Interviewer: The target is dephospho-CoA kinase from Clostridia.

Target sequence: MIVLGLTGGIASGKSTVSQMLKEKGFPIIDADMIAREILKIGEVAFNRVIESFGIQILNPEGEIDRKRLREIVFNDNEKLKTLNEITHPEILKRINEKIKIYDTKGYRLCVVDAALLIETGFYKNVDFVLLVYCDRETQLNRLMNRDGLTYEQAIRMINSQMDFEEKKKYADYIIDNSKDLENTKKQLDYIINSILSMEEMNE

Starting nanobody, numbered sequentially like the target: DVQLVESGGGVVQPGGSLRLSCVASGYTSSIRSSGWYRQAPGKEREKVAHILGSGVATYADSAKGRFTISRDESKNTVYLQMNSLRPEDTAAYYCRATFLGSPNIYWGQGTLVTVSS

Designer: Every structure and effect here is computed by prediction, not measured.

Interviewer: What do Ser33Asp in CDR1 and Phe99Tyr in CDR3 do?

Designer: Predicted affinity decreases sharply, and the candidate has no reliable placement. The binder's Ser33 hydrogen-bonds to the target's Asp127, so an aspartate there plausibly brings charge repulsion. Its Phe99 only grazes the target's Asp172, but the two substitutions aren't separated.

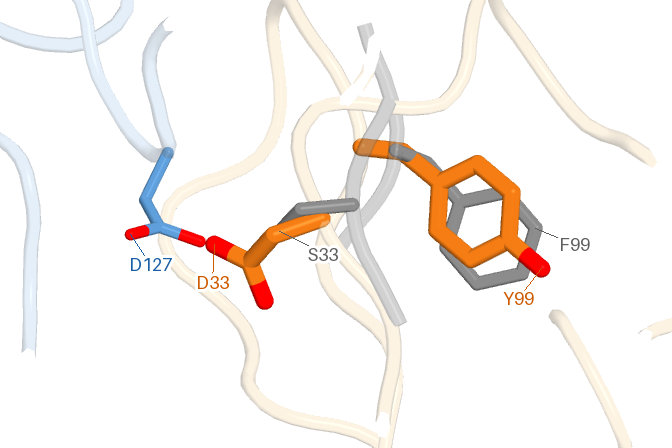
Ser33Asp and Phe99Tyr overlaid on the reference pose near the target's Asp127, with old side chains gray, new ones orange and target residues blue. Throughout, dashed lines are the polar contacts of just the one model drawn; the text goes by what most predictions agree on, which may be fewer bonds.

Interviewer: How about Ser34Ala in CDR1, Val56Leu in CDR2 and Ile105Leu in CDR3?

Designer: This is expected to be a stronger binder, and it becomes the reference. Leu56 keeps valine's contacts with the target's Asn96 and Lys100 and also reaches Ile99. Leu105 still meets the target's Phe128, Met198 and Glu199, and adds Ile2. Binder position 34 has no lasting contact either way. Fuller hydrophobic packing is a likely reason, though the credit can't be divided.

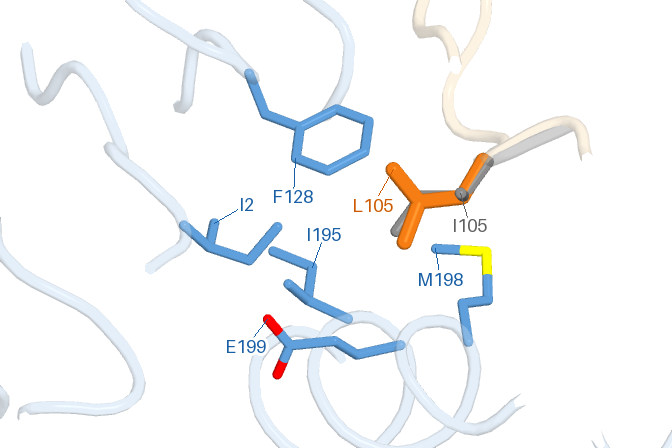
Ile105Leu among the target's Ile2, Phe128, Met198 and Glu199.

Interviewer: And Arg32Tyr in CDR1, with Leu100Trp and Leu105Asp in CDR3?

Designer: They are predicted to weaken binding greatly, leaving the pose uncertain. Tyrosine cannot replace Arg32's salt bridge to the target's Asp172, and tryptophan adds bulk where Leu100 meets the target's Tyr123. Aspartate puts a charge where Leu105 faces a largely hydrophobic patch. Any of these could be responsible.

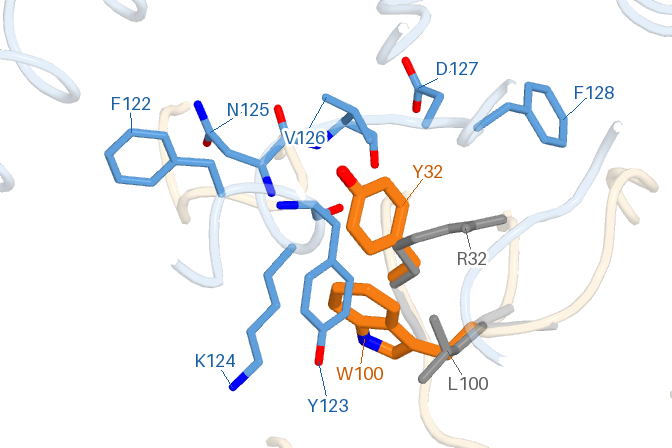
Arg32Tyr and Leu100Trp overlaid on the reference pose, beside the target's Tyr123 and Asp127.

Interviewer: What happens with Leu56Phe and Ala57Thr, both in CDR2?

Designer: The modelled interface improves, making this the reference. Phe56 lies against the target's Asn96 and Ile99 but leaves Lys100, while Thr57 loses alanine's faint touch on that lysine. Elsewhere, the binder's Ser54 gains a backbone hydrogen bond with the target's Lys124, and its Trp107 bonds to the backbone of the target's Met198. The pair may help by seating the nanobody better.

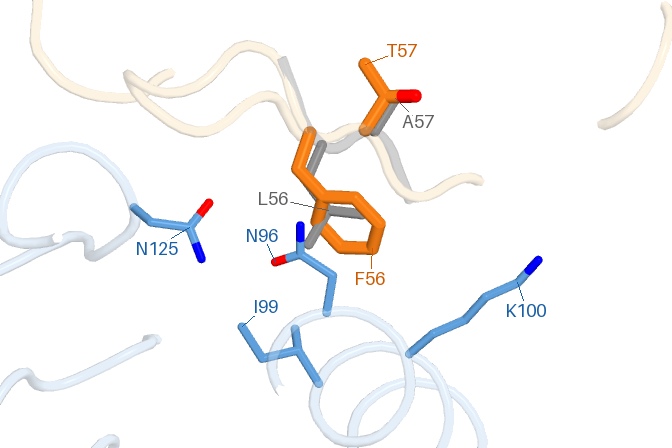
Leu56Phe and Ala57Thr near the target's Asn96, Ile99 and Lys100.

Interviewer: Take Ser33Arg in CDR1, with Ser54Leu and Thr58Lys in CDR2.

Designer: The candidate is expected to be a much weaker binder, with no dependable pose. In the reference, Ser33 bonds to the target's Asp127, Ser54 bonds to its Lys124 and Asn125, and Thr58 skims its Asp103. Arginine complements aspartate in charge but may be too long for serine's place, although this combination can't settle that.

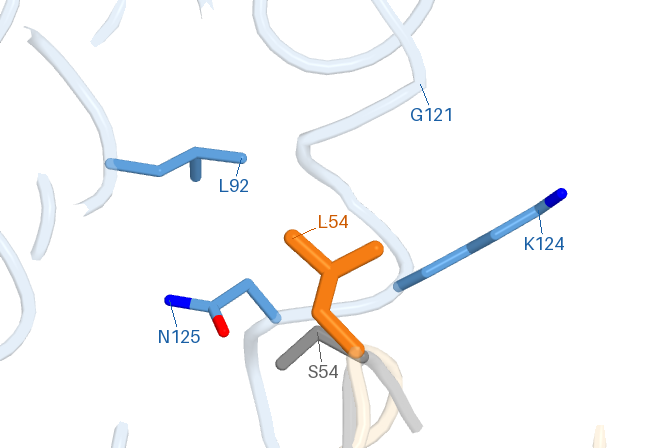
Ser54Leu overlaid on the reference pose beside the target's Leu92, Lys124 and Asn125.

Interviewer: What about Phe56Ile in CDR2 and Ser102Ala in CDR3?

Designer: Predicted affinity decreases steeply. Ile56 keeps the target's Asn96 but loses Ile99, and Ala102 lacks serine's backbone hydrogen bond to the target's Asp172. The binder's Ser54 also trades its backbone bond with the target's Lys124 for one with Asn125. Perhaps the shorter, branched isoleucine supports CDR2 less well.

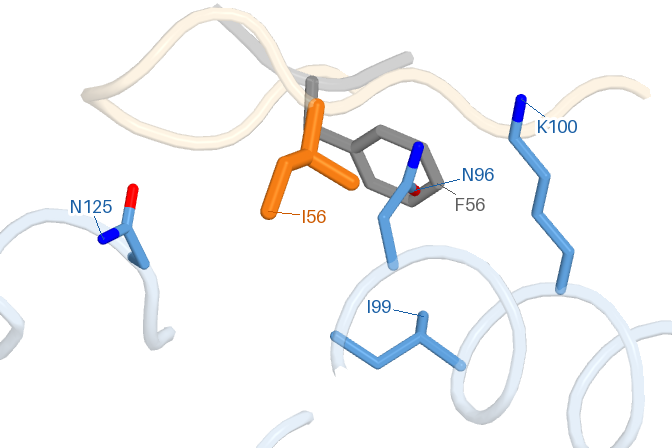
Phe56Ile beside the target's Asn96 and Ile99.

Interviewer: And Ser54Ile with Leu105Phe?

Designer: The modelled interface deteriorates badly. Ile54 touches the target's Leu92 and Asn125 but gives up serine's hydrogen bonds to Lys124 and Asn125. Phe105 keeps leucine's partners, yet the binder's Trp107 loses its bond to the target's Met198. The added bulk seems a poor exchange for those polar contacts.

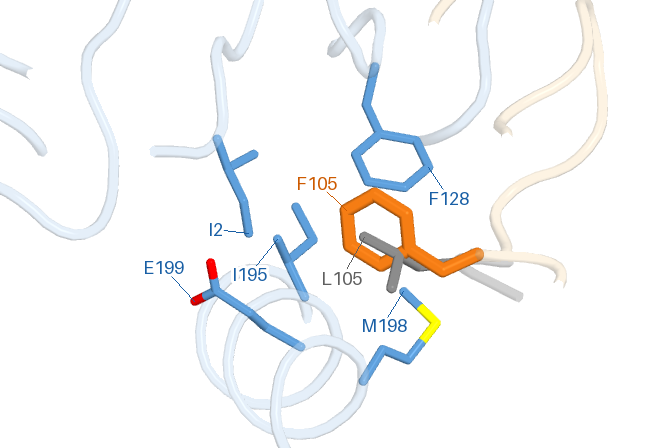
Leu105Phe among the target's Ile2, Phe128, Met198 and Glu199.

Interviewer: How do Arg32Lys and Phe99Leu fare?

Designer: This candidate is predicted to bind more tightly and becomes the reference. Lys32 preserves arginine's salt bridge to the target's Asp172 and hydrogen bond to the Asp127 backbone, with less packing there. Leu99 drops phenylalanine's marginal touch on the target's Asp172. The contacts don't explain the gain.

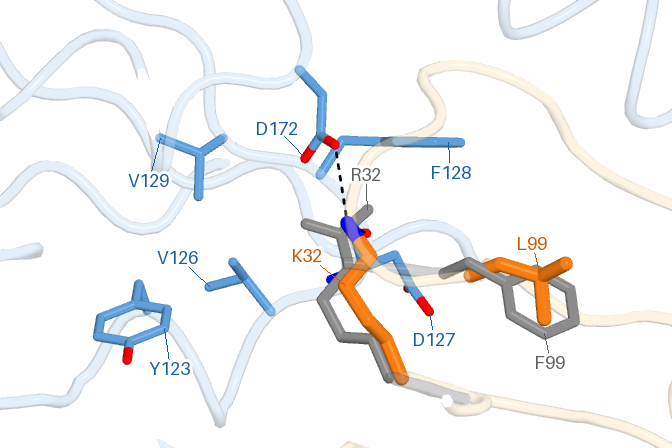
Arg32Lys and Phe99Leu near the target's Asp127 and Asp172.

Interviewer: What follows from Ser54Trp, with Pro103Ala and Leu105Tyr in CDR3?

Designer: A large decrease in predicted affinity. Trp54 spreads over the target's Leu92, Gly121 and Lys124 without serine's hydrogen bonds. Ala103 still touches the target's Tyr173 but loses proline's backbone bond to it. Tyr105 bonds to the target's Glu199 but leaves Ile2. The framework's Lys47 also loses its salt bridge to the target's Asp103, suggesting a widely disturbed fit.

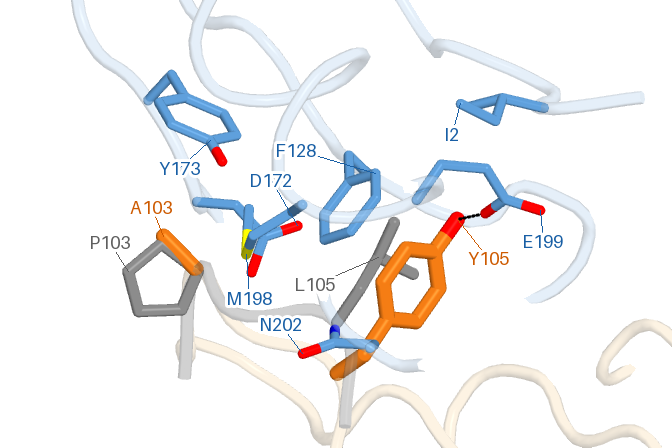
Leu105Tyr and Pro103Ala near the target's Ile2, Tyr173 and Glu199.

Interviewer: Consider Lys32Arg, with Asn104Tyr and Leu105Ile in CDR3.

Designer: They are predicted to weaken binding. Arg32 keeps lysine's polar contacts, and Tyr104 rests on the target's Met198, which asparagine only brushed. The binder's Tyr37 and Arg96 gain polar contacts with the target's Glu199. Ile105, however, loses the target's Ile2, which may outweigh those additions.

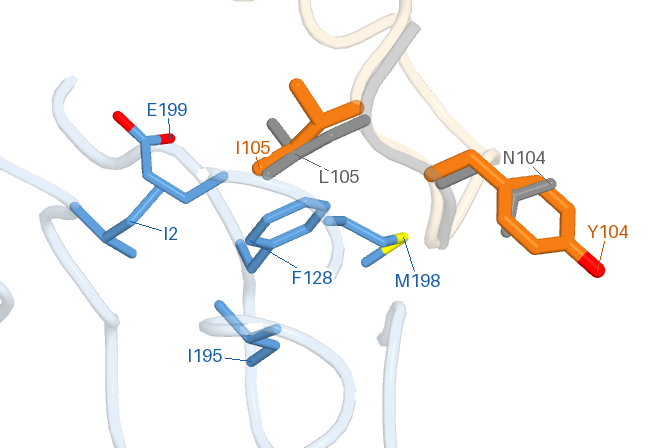
Leu105Ile and Asn104Tyr beside the target's Ile2, Phe128 and Met198.

Interviewer: What about Thr58Ser in CDR2 and Arg96Ser in CDR3?

Designer: This is expected to be a weaker binder. Ser58 skims the target's Asp103 just as threonine does. Ser96 loses arginine's light contact with the target's Ile2 and Glu199, and the binder's Leu105 slips off the target's Ile2 and Phe128. The long arginine may help position that leucine, but the cause of the decline is unclear.

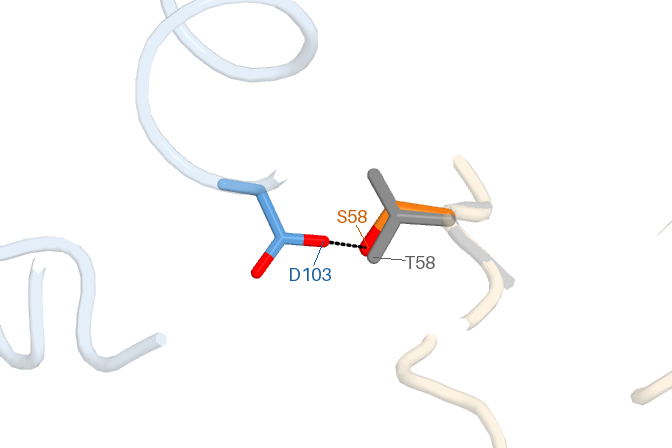
Thr58Ser near the target's Asp103.

Interviewer: And Lys32Arg with Leu105Ile, leaving Asn104 alone?

Designer: Predicted affinity decreases, so Tyr104 isn't needed for the earlier loss. Arg32 retains its bonds to the target's Asp127 and Asp172, while Ile105 again misses the target's Ile2. Leucine branches farther from the backbone, which may give it the better reach, though arginine could share the blame.

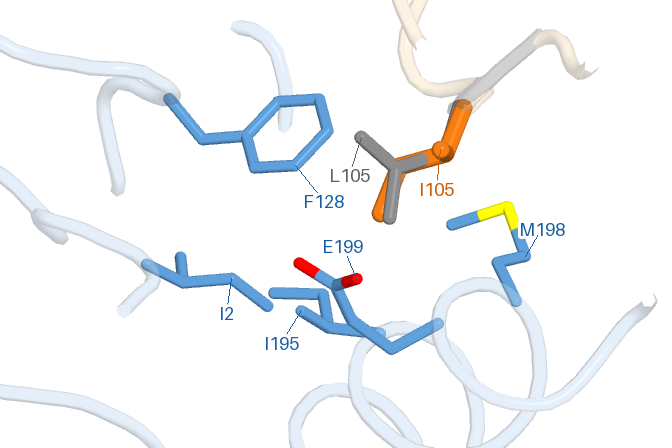
Leu105Ile among the target's Ile2, Phe128 and Met198.

Interviewer: What do Ser54Leu and Arg96Asn do?

Designer: Predicted affinity is essentially unchanged, and the reference stays. Leu54 loses serine's hydrogen bond to the target's Asn125 but keeps the backbone bond with Lys124 and adds contact with Leu92. So leucine can be tolerated here, pointing to the other substitutions in its earlier combination. Asn96 has no lasting contact, and the binder's Leu105 again leaves the target's Ile2 and Phe128, so that loss doesn't always bring a decline.

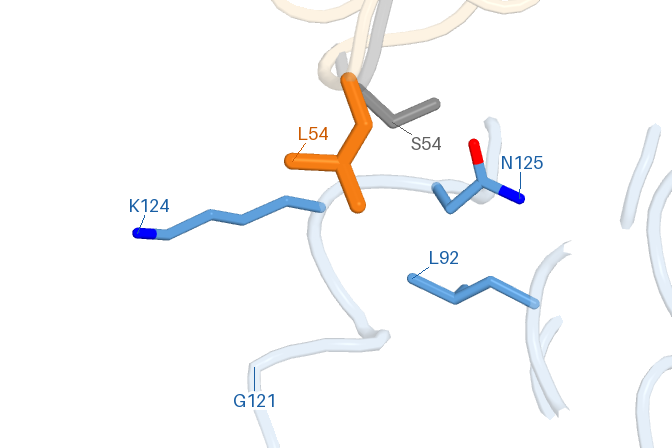
Ser54Leu beside the target's Leu92, Lys124 and Asn125.

Interviewer: How about Phe56Tyr with Leu105Phe?

Designer: The candidate is predicted to bind more weakly. Tyr56 hydrogen-bonds to the backbone of the target's Asn96 but leaves Ile99, and Phe105 loses the target's Glu199. The binder's Lys47 and Pro103 also lose their polar links to the target's Asp103 and Tyr173, respectively. The larger side chains may shift the whole fit.

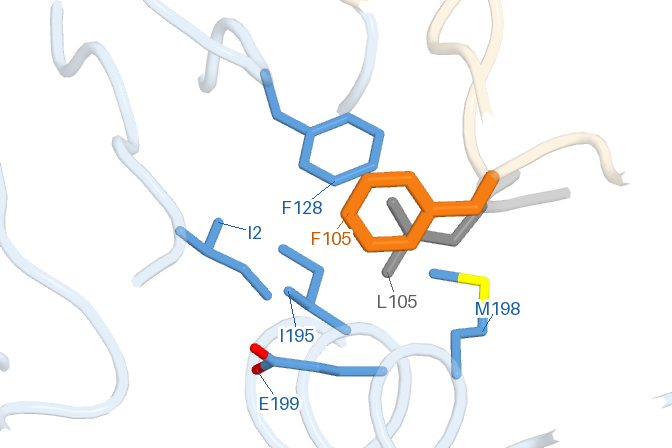
Leu105Phe beside the target's Ile2, Phe128 and Met198.

Interviewer: And Lys32Leu, with Ser102Lys and Asn104Tyr in CDR3?

Designer: The modelled interface deteriorates. Leu32 only brushes the target, without lysine's salt bridge to Asp172 or bond to the Asp127 backbone. Lys102 bonds through its backbone to the target's Asp172, which serine hardly contacts in this reference, and Tyr104 meets the target's Met198. These apparently don't make up for removing the positive charge at binder position 32.

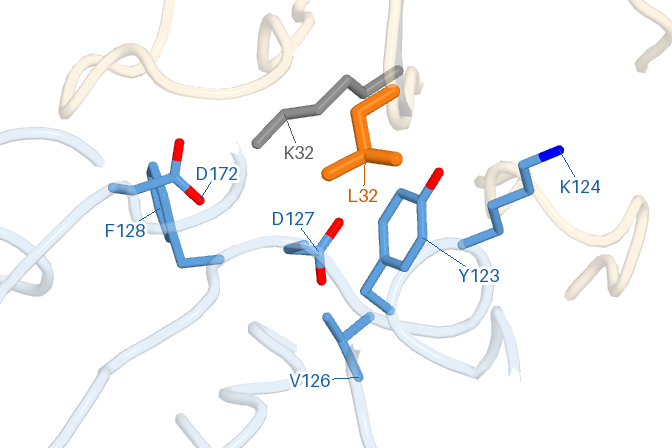
Lys32Leu near the target's Asp127 and Asp172.

Interviewer: What happens with Ser54Asp and Pro103Asn?

Designer: They are predicted to weaken binding substantially. Asp54 stays against the target's Asn125 but loses serine's hydrogen bonds to it and to Lys124. Asn103 keeps proline's contacts with the target's Tyr173 and adds Asp172. That hints at a CDR2 problem, though removing proline could also loosen CDR3.

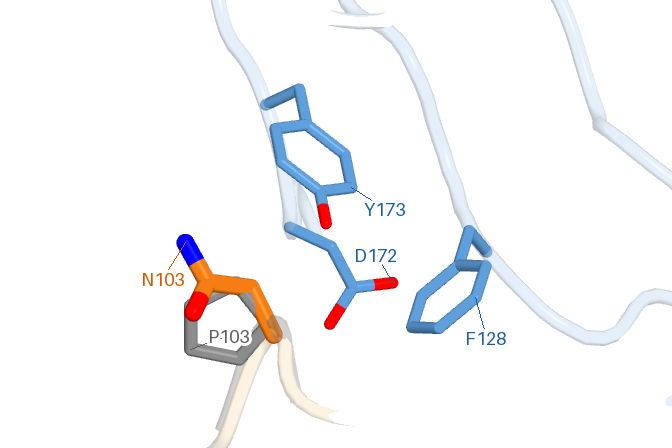
Pro103Asn beside the target's Asp172 and Tyr173.

Interviewer: And Ser54Tyr, Thr58Arg and Pro103Ala?

Designer: This is expected to be a far weaker binder. Tyr54 bonds to the backbone of the target's Gly121 in place of serine's bonds to Lys124 and Asn125. Arg58 forms a salt bridge with the target's Asp103, and Ala103 keeps the backbone bond to the target's Tyr173. Meanwhile the binder's Leu52 and Leu105 lose the target's Val3 and Ile2, respectively. The new contacts may come at the expense of the original fit.

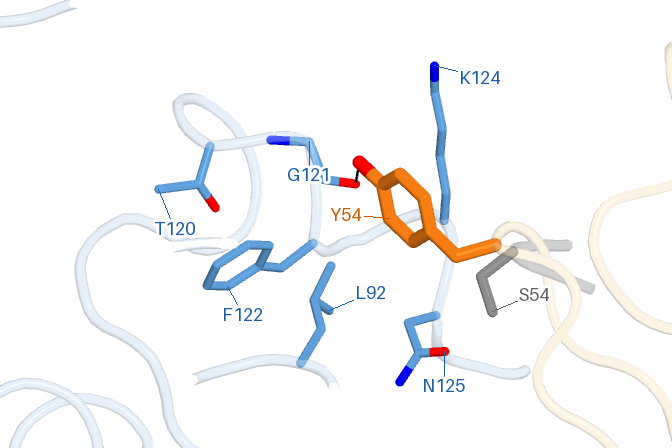
Ser54Tyr near the target's Gly121, Lys124 and Asn125.

Interviewer: Which design comes out best overall?

Designer: The reference carrying Arg32Lys, Ser34Ala, Val56Phe, Ala57Thr, Phe99Leu and Ile105Leu. It is predicted to bind far more tightly than the start, with a confidently modelled interface.

Its sequence is: DVQLVESGGGVVQPGGSLRLSCVASGYTSSIKSAGWYRQAPGKEREKVAHILGSGFTTYADSAKGRFTISRDESKNTVYLQMNSLRPEDTAAYYCRATLLGSPNLYWGQGTLVTVSS

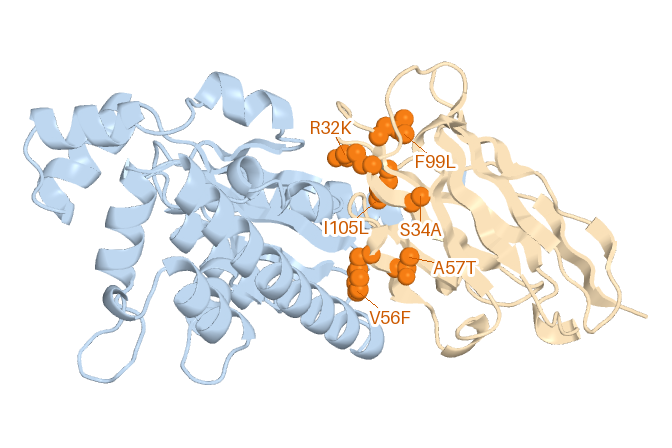
The whole final complex, with the target pale blue, the binder pale orange and side chains that differ from the start as orange spheres.

Interviewer: What does this target want from a binder?

Designer: In CDR1, the predictions favor a positive side chain at 32, here lysine, facing the target's Asp172, and a small hydrogen-bonding serine at 33 for the target's Asp127. In CDR2, they favor Phe56 against the target's Asn96 and Ile99, and a residue at 54 that keeps the backbone bond with the target's Lys124, with serine or leucine both workable. In CDR3, they favor Pro103 on the target's Tyr173 and Leu105 reaching the target's Ile2, Phe128 and Met198. The binder's Leu52, Lys47 and Trp107 add supporting contacts, though their alternatives are untested.

Since substitutions come in groups, the cautions are inferences. The predictions disfavor charges at binder position 33, neutral residues at 32, aromatics, isoleucine or aspartate at 54, and replacing Phe56, Pro103 or Leu105. Extra contacts seem to offer little when they displace the backbone hydrogen bonds and hydrophobic fit already there.